Changes to an antibody Fv against ribosomal protein uL24

The target was large ribosomal subunit protein uL24 from Pseudothermotoga lettingae.

Target sequence: MRVKKDDLVEVISGKDKGKRGKVLKVLPRENKVVIQGVNIVKRHQRPIPQLREGGIIEREAPIYASKVMLVCPNCDKPTRVGMRFLDDGAKVRFCKKCGEIVDKA

Starting Fv, numbered sequentially along each chain: VH: QVQLVQSGAEVKKPGASVKVSCKGSGYNFKSSFMHWVRQAPGQRLEWIGEIVPILGKTKYNQKFKGRVTLTVDISASTAYMELSSLRSEDTAVYYCARGILSEDGRMLLDIWGQGTLVTVSS VL: DVVMTQSPLSLPVTPGEPASISCRSSQSLEDSDGNTYLNWYLQKPGQSPQLLIYGASNRFSGVPDRFSGSGSGTDFTLKISRVEAEDVGVYYCMQDLQSPYTFGQGTKVEIK

Backbone model:
């Protein structure tokens, strides 16, 4: 899975197509991601000390990673992500459209 | 538009050091590789090393081990190459070059600076 | 280090004629996935190098289609189908498979 937490992604298929959001969580076993403002569903919340009444709340539900692409911070386009190894065995992710590094410090 | 502008020519004595600057403009400086390549008079191009500005990671040609240091100042969009213990055979034009990656991961040196002549003579 | 050997080192040509430059590496430039790490650069008189071909056969953006690259393993060729006056300069092959990245000796193409 080439996307990471805190990446900006764009939904490329389904009901949320065209929306952009930050990756909140990656679920590698399920090949799913949770994206801020994407795939909002209603959930029943039991009463807990912090939420005395409980009720129905709205939360981002996971979607398949195949439905999103990373948005390159340099060219601002949805892109596939490549990998290049560095000298010490570390690797960088790069934008396959503009060839720039998409990792953060 | 995308440009790399290098510092001016230098004349040095053997044993001295030189620091060449390379200012990038028109692109996201921190997110591309920066390479240094030199060319002695009448000789082939010789790769010196690379730096990944956003990570600060370097890779050096072992030929220059211990004599070359690559650094960056991201806020100034400027890369530096410092070569110490200069010898007459270090007389060359020194180039910086931006590196981007092809879809399949090839290193594309797509934009080059104008070159900086460093002359080492007594 | 990977040694890159070009031939010929000097190539006088007549405008409109084809030109062919050979590059041989001391070891294979293919990785296990079949990707090839051979690039071609042109240095015109008084200028910095410019990228022509990457991955043995892919033209870089803006490079005329009279330039073509081929080859695999250790043997590579750059062809210019019809040489123009602006094509004069020194052509270098370069490998980016392993550090240090290395260049060939150069092939000087000039109008005779």
């Amino acid at each position: 899975m080439r996307v990471k937490k805190d990446d900006l992604v764009e939904v490329i298929s389904g009901k949320d197509k065209g929306k952009r959001g930050k990756v909140l969580k990656v679920l590698p076993r399920e090949n799913k991601v949770v994206i801020q403002g994407v795939n909002i569903v209603k959930r029943h919340q039991r009463p807990i000390p912090q939420l005395r009444e409980g009720g129905i709340i709205e939360r981002e539900a996971p979607i398949y990673a195949s439905k999103v692409m990373l948005v390159c911070p340099n060219c601002d386009k949805p892109t596939r992500v490549g990998m290049r190894f560095l000298d010490d065995g570390a690797k960088v992710r790069f934008c396959k459209k503009c060839g720039e590094i998409v990792d953060k410090a | 538009q995308v440009q790399l502008v290098q510092s001016g020519a230098e004349v040095k004595k053997p044993g001295a050091s030189v620091k060449v600057s390379c200012k990038g403009s028109g692109y996201n400086f921190k997110s591309s590789f920066m390479h240094w390549v030199r060319q002695a008079p009448g000789q082939r191009l010789e790769w010196i090393g690379e730096i990944v500005p956003i990570l600060g990671k370097t890779k050096y040609n072992q030929k220059f081990k211990g004599r070359v240091t690559l650094t960056v100042d991201i806020s100034a969009s400027t890369a530096y190459m410092e070569l110490s213990s200069l010898r007459s055979e270090d007389t060359a034009v020194y180039y910086c070059a931006r590196g981007i990656l092809s879809e399949d991961g090839r290193m594309l040196l797509d934009i080059w600076g104008q070159g900086t002549l460093v002359t080492v003579s007594s | 280090d990977v040694v890159m050997t070009q031939s010929p080192l000097s190539l006088p040509v007549t405008p409109g004629e084809p030109a062919s430059i050979s590059c041989r590496s001391s070891q294979s430039l293919e990785d296990s996935d079949g990707n090839t790490y051979l690039n071609w650069y042109l240095q015109k008189p008084g200028q910095s190098p410019q990228l022509l071909i990457y991955g043995a056969s892919n033209r870089f953006s803006g490079v005329p289609d009279r330039f073509s690259g081929s080859g695999s393993g250790t043997d590579f060729t750059l062809k210019i189908s019809r040489v123009e006056a602006e094509d004069v300069g020194v052509y270098y092959c370069m490998q980016d498979l392993q550090s240090p990245y290395t260049f060939g000796q150069g092939t000087k193409v000039e109008i005779k």

All structures and binding outcomes described here were computed predictions, not measurements.

Round 1 made heavy-chain I54E in CDR-H2, which was expected to hurt binding. Ile54 had rested against target Lys104 and Ala105. Glutamate stayed against Lys104 and hydrogen-bonded to the Ala105 backbone. Nearby heavy-chain residues gained contacts, but light-chain Asp96 lost its salt bridge to target Arg84. The hydrogen bond probably did not repay the cost of partly burying a charge.

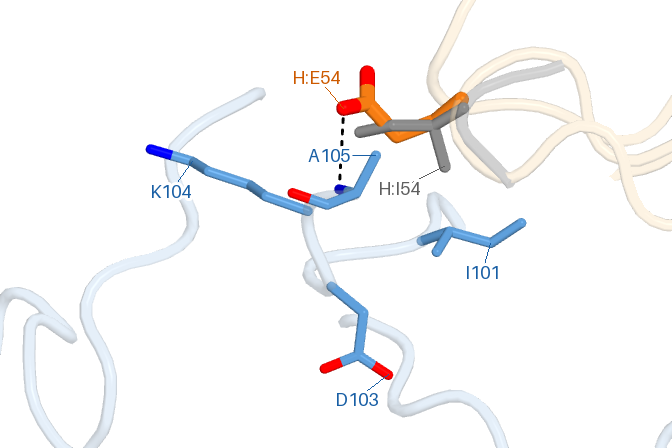
Heavy-chain I54E, with the old side chain in gray, the new one in orange, and target Ile101, Asp103, Lys104 and Ala105 in blue. Dashes in these pictures mark polar contacts in a single prediction; the text follows the consensus of the predictions, so the two can differ.

Round 2 paired heavy-chain S31N in CDR-H1 with I54V and was expected to make little difference. Asn31 preserved the backbone hydrogen bond to target Ile101, an interaction that needs no particular side chain. The smaller Val54 kept target Lys104 and traded Ala105 for Ile101, suggesting that another nonpolar residue could serve here. The starting design remained the running best.

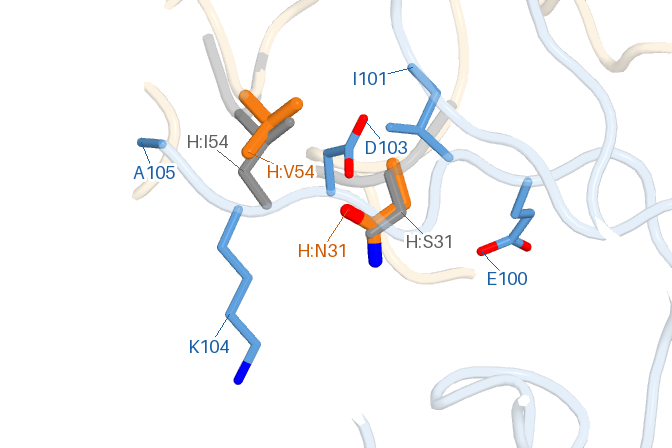
Heavy-chain I54V and S31N with target Glu100, Ile101, Asp103, Lys104 and Ala105.

In round 3, heavy-chain S31F and the CDR-H3 change I100L were together expected to hurt. Phe31 retained the backbone bond to target Ile101 and reached Asn74. However, where Ile100 had fitted against target Gly99, leucine only grazed Cys98, Gly99 and Glu100. Its different branching may have loosened that fit, although the bulky phenylalanine could also have been responsible.

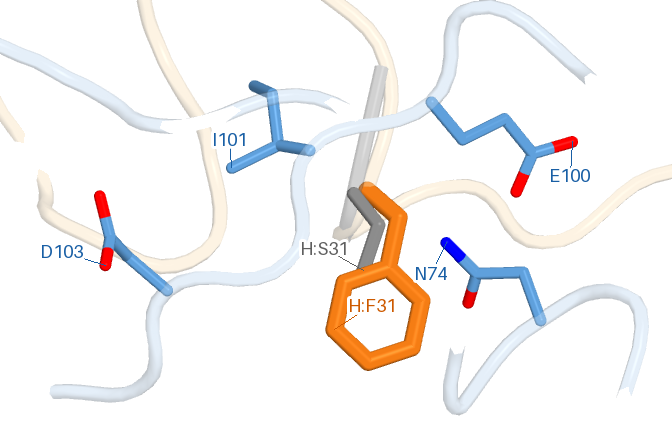
Heavy-chain S31F beside target Asn74, Glu100, Ile101 and Asp103.

Round 4 introduced heavy-chain L55Y in CDR-H2, a change expected to help. Leu55 had made only glancing contact with target Leu86, Val92, Lys104 and Ala105. Tyrosine settled against Val92 and hydrogen-bonded to target Asp103, so its longer aromatic side chain appeared to span a gap that leucine had left open. Heavy-chain Ser31 and Phe33 gained contact with target Ile101 and Arg84, respectively, while light-chain Asp96 lost its salt bridge. This design became the running best.

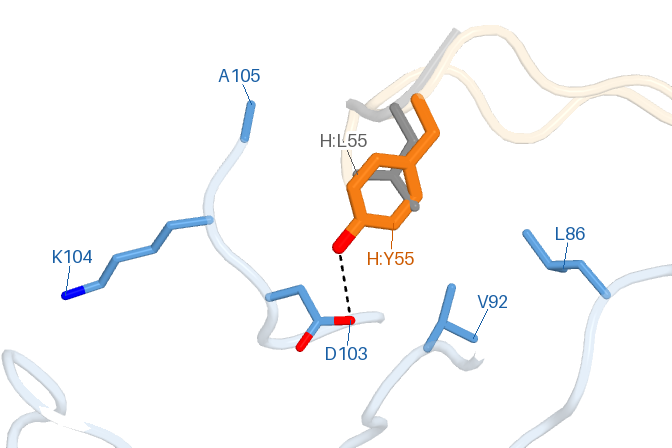
Heavy-chain L55Y among target Leu86, Val92, Asp103, Lys104 and Ala105.

Heavy-chain S32H and K59N, combined in round 5, were expected to hurt. His32 lay closer against target Glu100 than serine had, but the salt bridge from heavy-chain Arg98 to that glutamate disappeared. Asn59 removed a positive charge near target Arg84 and touched Leu86, yet replaced the lysine's salt bridge to target Asp87 with a hydrogen bond to its backbone. The lost charge pairs may have outweighed the new contacts.

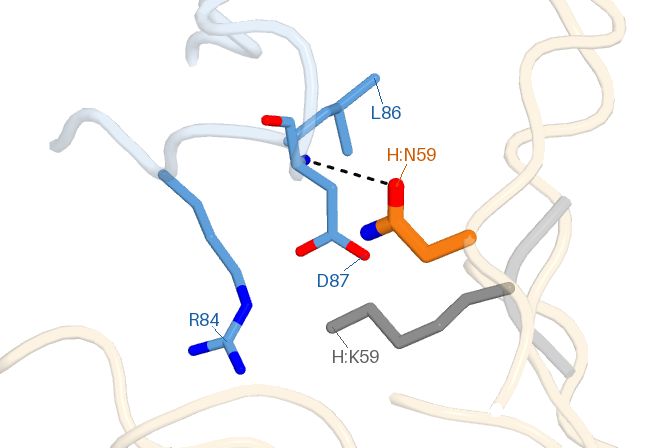
Heavy-chain K59N with target Arg84, Leu86 and Asp87.

Round 6 tried heavy-chain K57I and E103R, which were expected to leave binding about the same. Ile57 kept contact with target Leu86 but gave up the salt bridge to Asp88. Arg103 lay against target Lys96, as glutamate had, and brought a like charge near Arg80. Heavy-chain Lys59 also lost its salt bridge. The contacts did not explain why these apparent penalties cost so little, and neither change was kept.

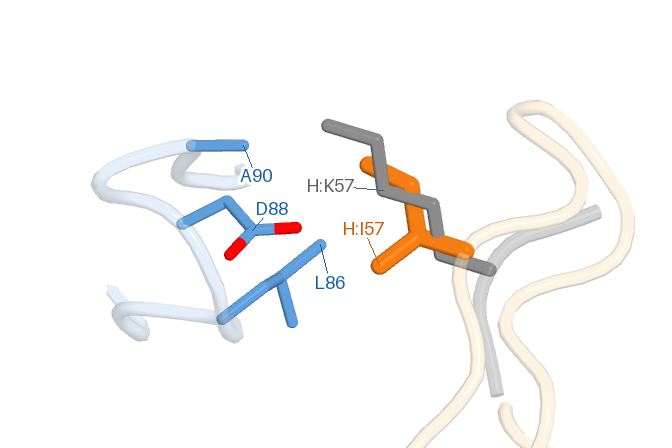
Heavy-chain K57I near target Leu86, Asp88 and Ala90.

For round 7, heavy-chain S31D was combined with E103D, and the pair was expected to hurt greatly. Ser31 had contacted target Ile101 and Glu103 had reached target Lys96, but the variant could not be placed reliably on the target. An added negative charge near target Glu100 and a shorter reach from CDR-H3 were both possible causes, which this round could not separate.

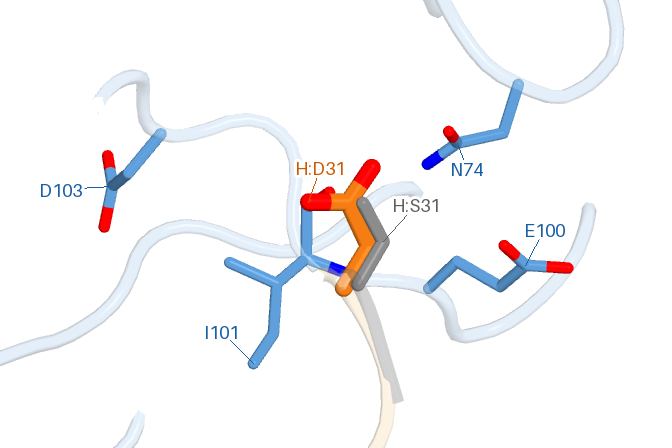
Heavy-chain S31D, laid onto the earlier design's pose, with target Asn74, Glu100, Ile101 and Asp103.

Round 8 made heavy-chain S32T and Y55F, with no appreciable effect expected. Thr32 met target Glu100 more fully, while heavy-chain Arg98 lost its salt bridge there. Phe55 lacked the hydroxyl that had bonded to target Asp103, but stayed against Val92 and added Ala105. The ring therefore seemed more important than the hydroxyl, unless threonine masked a loss. The running best retained Ser32 and Tyr55.

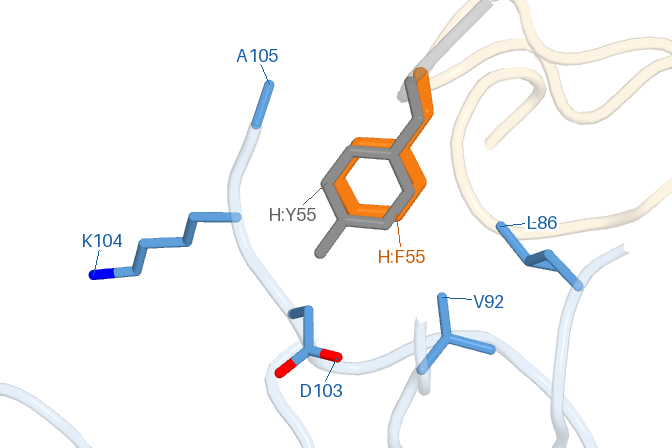
Heavy-chain Y55F with target Leu86, Val92, Asp103, Lys104 and Ala105.

The sole change in round 9, heavy-chain L101D in CDR-H3, was expected to hurt severely. Leu101 had nestled against target Arg84 and Phe94 while its backbone bonded to that of Gly99. With aspartate, no dependable binding arrangement emerged. A short, charged side chain presumably could not replace leucine against the aromatic ring, even with an arginine nearby.

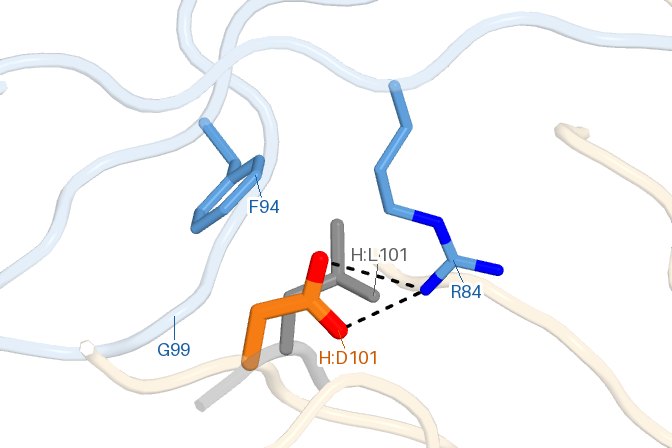
Heavy-chain L101D beside target Arg84, Phe94 and Gly99.

In round 10, heavy-chain K57T was expected neither to help nor to hurt. Threonine preserved the lysine's contacts with target Leu86 and Asp88 and substituted a hydrogen bond for the salt bridge to Asp88. As in round 6, a positive charge at this CDR-H2 position appeared dispensable. The running best was unchanged.

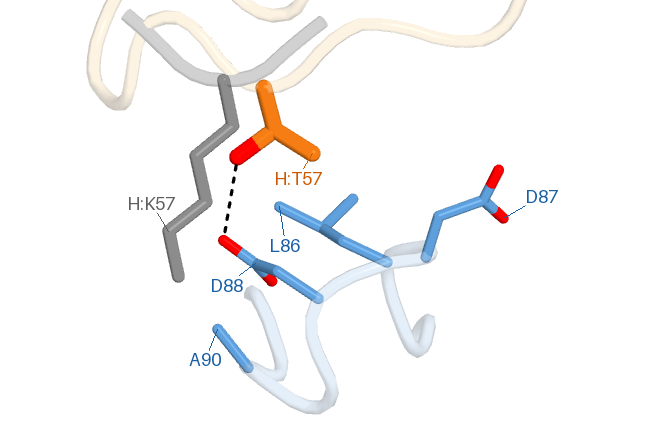
Heavy-chain K57T with target Leu86, Asp87, Asp88 and Ala90.

Round 11 tested heavy-chain I54D, which was expected to hurt by a wide margin. In the running best, Ile54 touched target Ile101, Lys104 and Ala105. Aspartate held only Ala105, hydrogen-bonding to its backbone. Neighboring heavy-chain Tyr55 gained contact with target Leu86 and Ala105 but lost its bond to Asp103. Together with round 1, this suggested that the site needed nonpolar bulk and that the nearby lysine did not make an acid welcome.

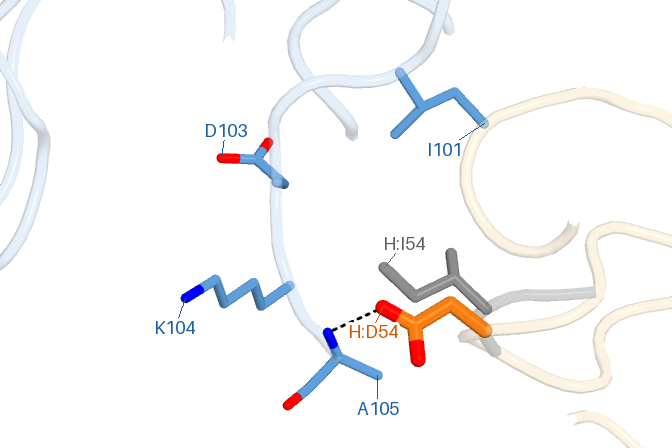
Heavy-chain I54D near target Ile101, Asp103, Lys104 and Ala105.

Heavy-chain F33M and G105D came together in round 12 and were expected to hurt greatly. Phe33 had covered target Arg84, Leu86 and Ile101, and the Gly105 backbone had hydrogen-bonded to Arg84. The modelled complex was too uncertain to show new contacts. Losing the flat ring in CDR-H1 or adding a side chain at the CDR-H3 glycine could each have disrupted the fit around that arginine.

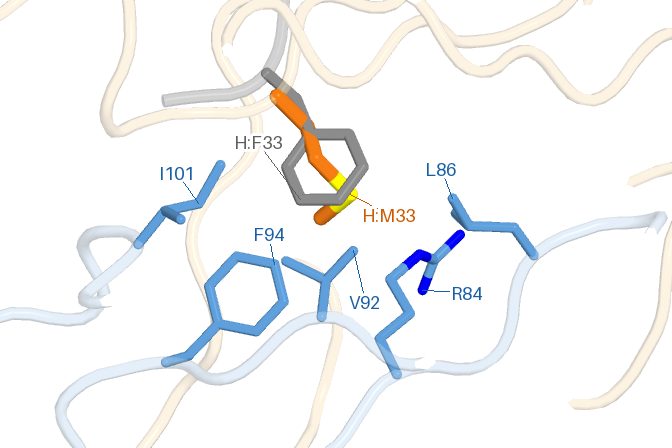
Heavy-chain F33M among target Arg84, Leu86, Val92, Phe94 and Ile101.

Round 13 made heavy-chain L101V, and this was expected to hurt. Valine maintained the backbone bond to target Gly99 and the contact with Phe94 but no longer reached Arg84. The penalty was smaller than with aspartate, implying that both nonpolar character and length mattered at this position.

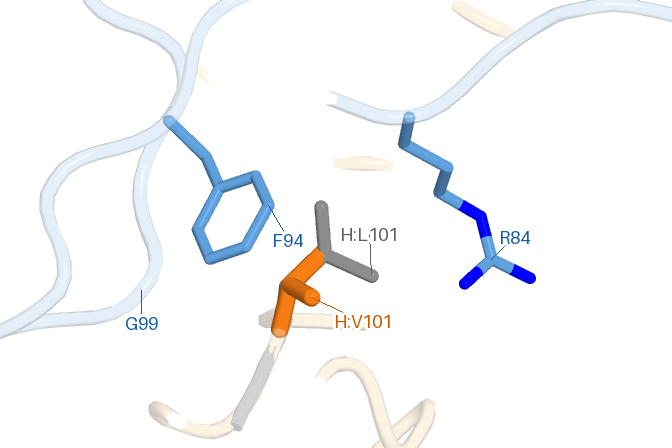
Heavy-chain L101V with target Arg84, Phe94 and Gly99.

In round 14, heavy-chain S32H and M107W were expected to hurt markedly. Ser32 had only brushed target Glu100, whereas Met107 in CDR-H3 had leaned on target Arg84. No trustworthy placement was obtained for the variant. A rigid tryptophan may have crowded the space that flexible methionine occupied, but His32 had also been present in the unfavorable round 5 and could have contributed.

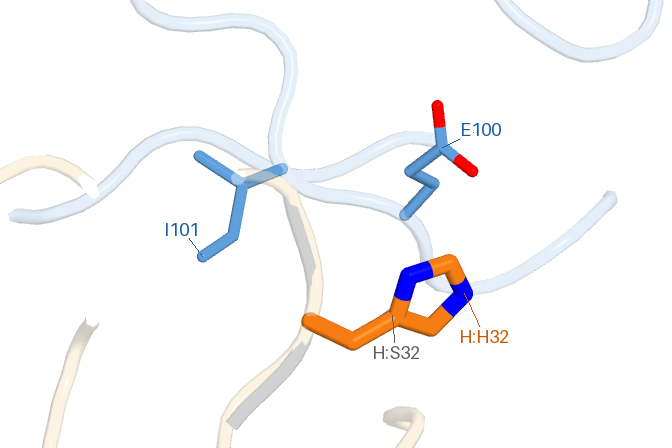
Heavy-chain S32H beside target Glu100 and Ile101.

Round 15 combined heavy-chain K30T and I54L, which were expected to help. Lys30 had made no consistent target contact, and threonine only skimmed target Ile101. Leu54 kept target Lys104 and Ala105 and exchanged Ile101 for Asp103. Heavy-chain Ser31 gained a hydrogen bond to target Glu100, although heavy-chain Asn28 and Arg98 lost their links to target Asn74 and Glu100, respectively. Leucine may have matched the end of the target chain better while staying nonpolar, but its share of the gain was not isolated. Both changes entered the running best.

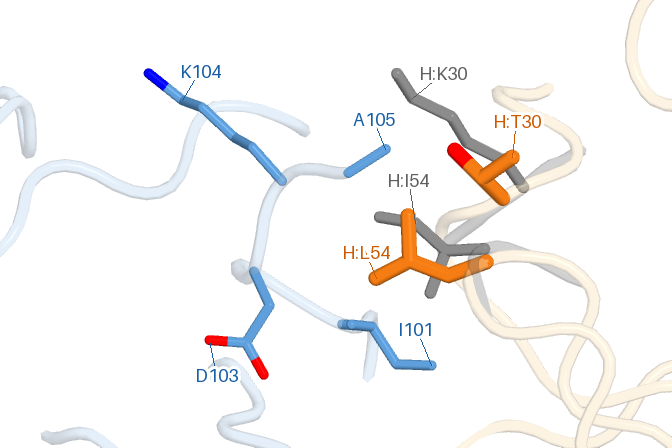
Heavy-chain I54L and K30T with target Ile101, Asp103, Lys104 and Ala105.

Heavy-chain K57T returned in round 16 alongside light-chain D96V in CDR-L3, and the combination was expected to help. Thr57 again replaced the salt bridge to target Asp88 with a hydrogen bond. Neither aspartate nor valine at light-chain position 96 made lasting target contact. Heavy-chain Tyr55 extended onto target Leu86 and Ala90, and heavy-chain Arg98 regained its salt bridge, while losses included the contact of heavy-chain Met107 with target Arg84. Since K57T alone had been neutral in an earlier design, the gain may have depended on an indirect effect of the light-chain change or on the new background. Both changes were carried forward.

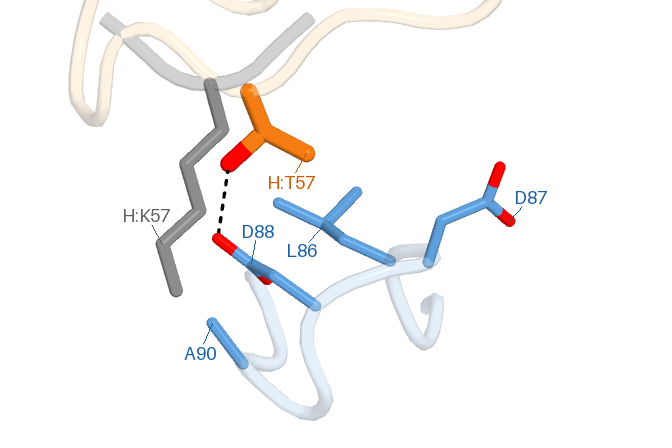
Heavy-chain K57T near target Leu86, Asp87, Asp88 and Ala90.

Round 17 introduced heavy-chain F33Y and T58N, a pair expected to hurt. Tyr33 kept the contacts with target Arg84 and Ile101 and added Leu86, while position 58 remained at the fringe of target Asp87. Heavy-chain Tyr55 lost contact with target Ala90, and heavy-chain Thr57 fitted less closely against Asp88. Either change might have displaced CDR-H2, though the contacts gave no clear cause.

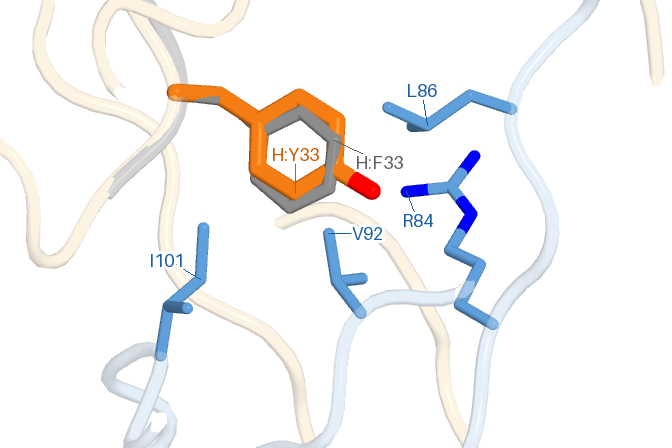
Heavy-chain F33Y with target Arg84, Leu86, Val92 and Ile101.

In round 18, heavy-chain S32T alone was expected to have little effect. Serine had lightly touched target Ile101, whereas threonine sat against Glu100. As in round 8, heavy-chain Arg98 lost its salt bridge to that glutamate. Heavy-chain Lys59 gained contact with target Asp87 and heavy-chain Tyr55 left Ala90. Gains and losses apparently balanced, and the change was not kept.

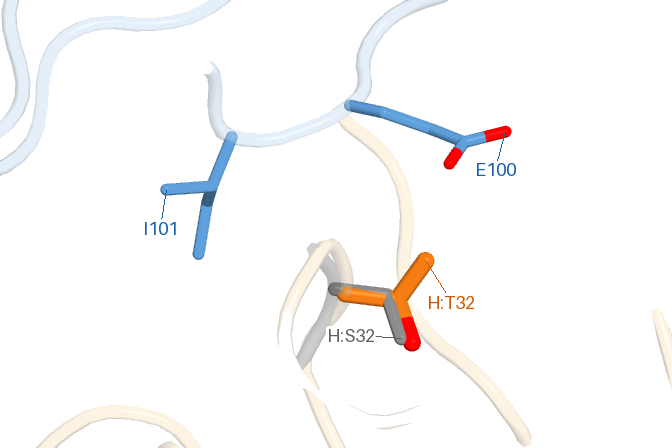
Heavy-chain S32T beside target Glu100 and Ile101.

The best design overall came from round 16 and carried heavy-chain K30T, I54L, L55Y and K57T with light-chain D96V. It was predicted to bind far better than the starting design, and its interface was modelled with confidence.

Final Fv sequence: VH: QVQLVQSGAEVKKPGASVKVSCKGSGYNFTSSFMHWVRQAPGQRLEWIGEIVPLYGTTKYNQKFKGRVTLTVDISASTAYMELSSLRSEDTAVYYCARGILSEDGRMLLDIWGQGTLVTVSS VL: DVVMTQSPLSLPVTPGEPASISCRSSQSLEDSDGNTYLNWYLQKPGQSPQLLIYGASNRFSGVPDRFSGSGSGTDFTLKISRVEAEDVGVYYCMQVLQSPYTFGQGTKVEIK

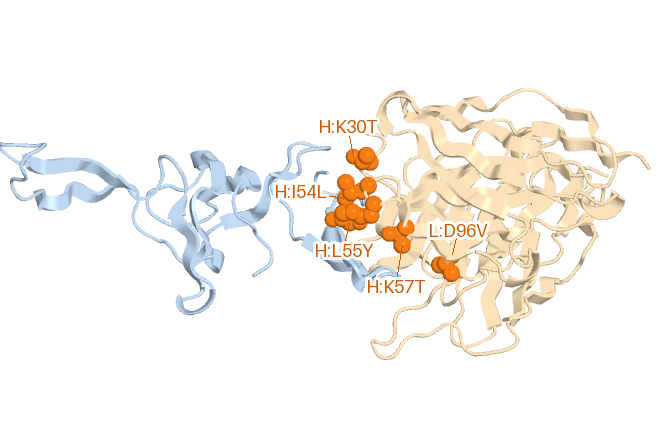
The whole final complex, with the target in pale blue, the binder in pale orange and side chains that differ from the start as orange spheres.

Overall, the predictions favored a binder that covered the target's strand residues and the end of its chain with nonpolar heavy-chain side chains. These were leucine at position 101, long enough to reach target Arg84 as well as Phe94; phenylalanine at 33 against target Arg84 and Ile101; an aromatic ring at 55 over target Val92; and an aliphatic residue at 54, leucine in the best design, along target Asp103, Lys104 and Ala105. Heavy-chain Ile100 added a close fit against target Gly99.

The favored design also kept backbone hydrogen bonds from heavy-chain Ser31, Leu101 and Gly105 to target Ile101, Gly99 and Arg84, respectively, and a hydrogen bond from light-chain Tyr101 to Arg84. Heavy-chain Lys59 and Arg98 paired with target Asp87 and Glu100, whereas heavy-chain position 57 needed no charge. The predictions most clearly disfavored acids at heavy-chain positions 54 and 101 and a shorter side chain at 101. Heavy-chain S31D, S31F, S32H, F33M, F33Y, T58N, K59N, I100L, E103D, G105D and M107W also warranted caution, although each was disfavored only as part of a pair.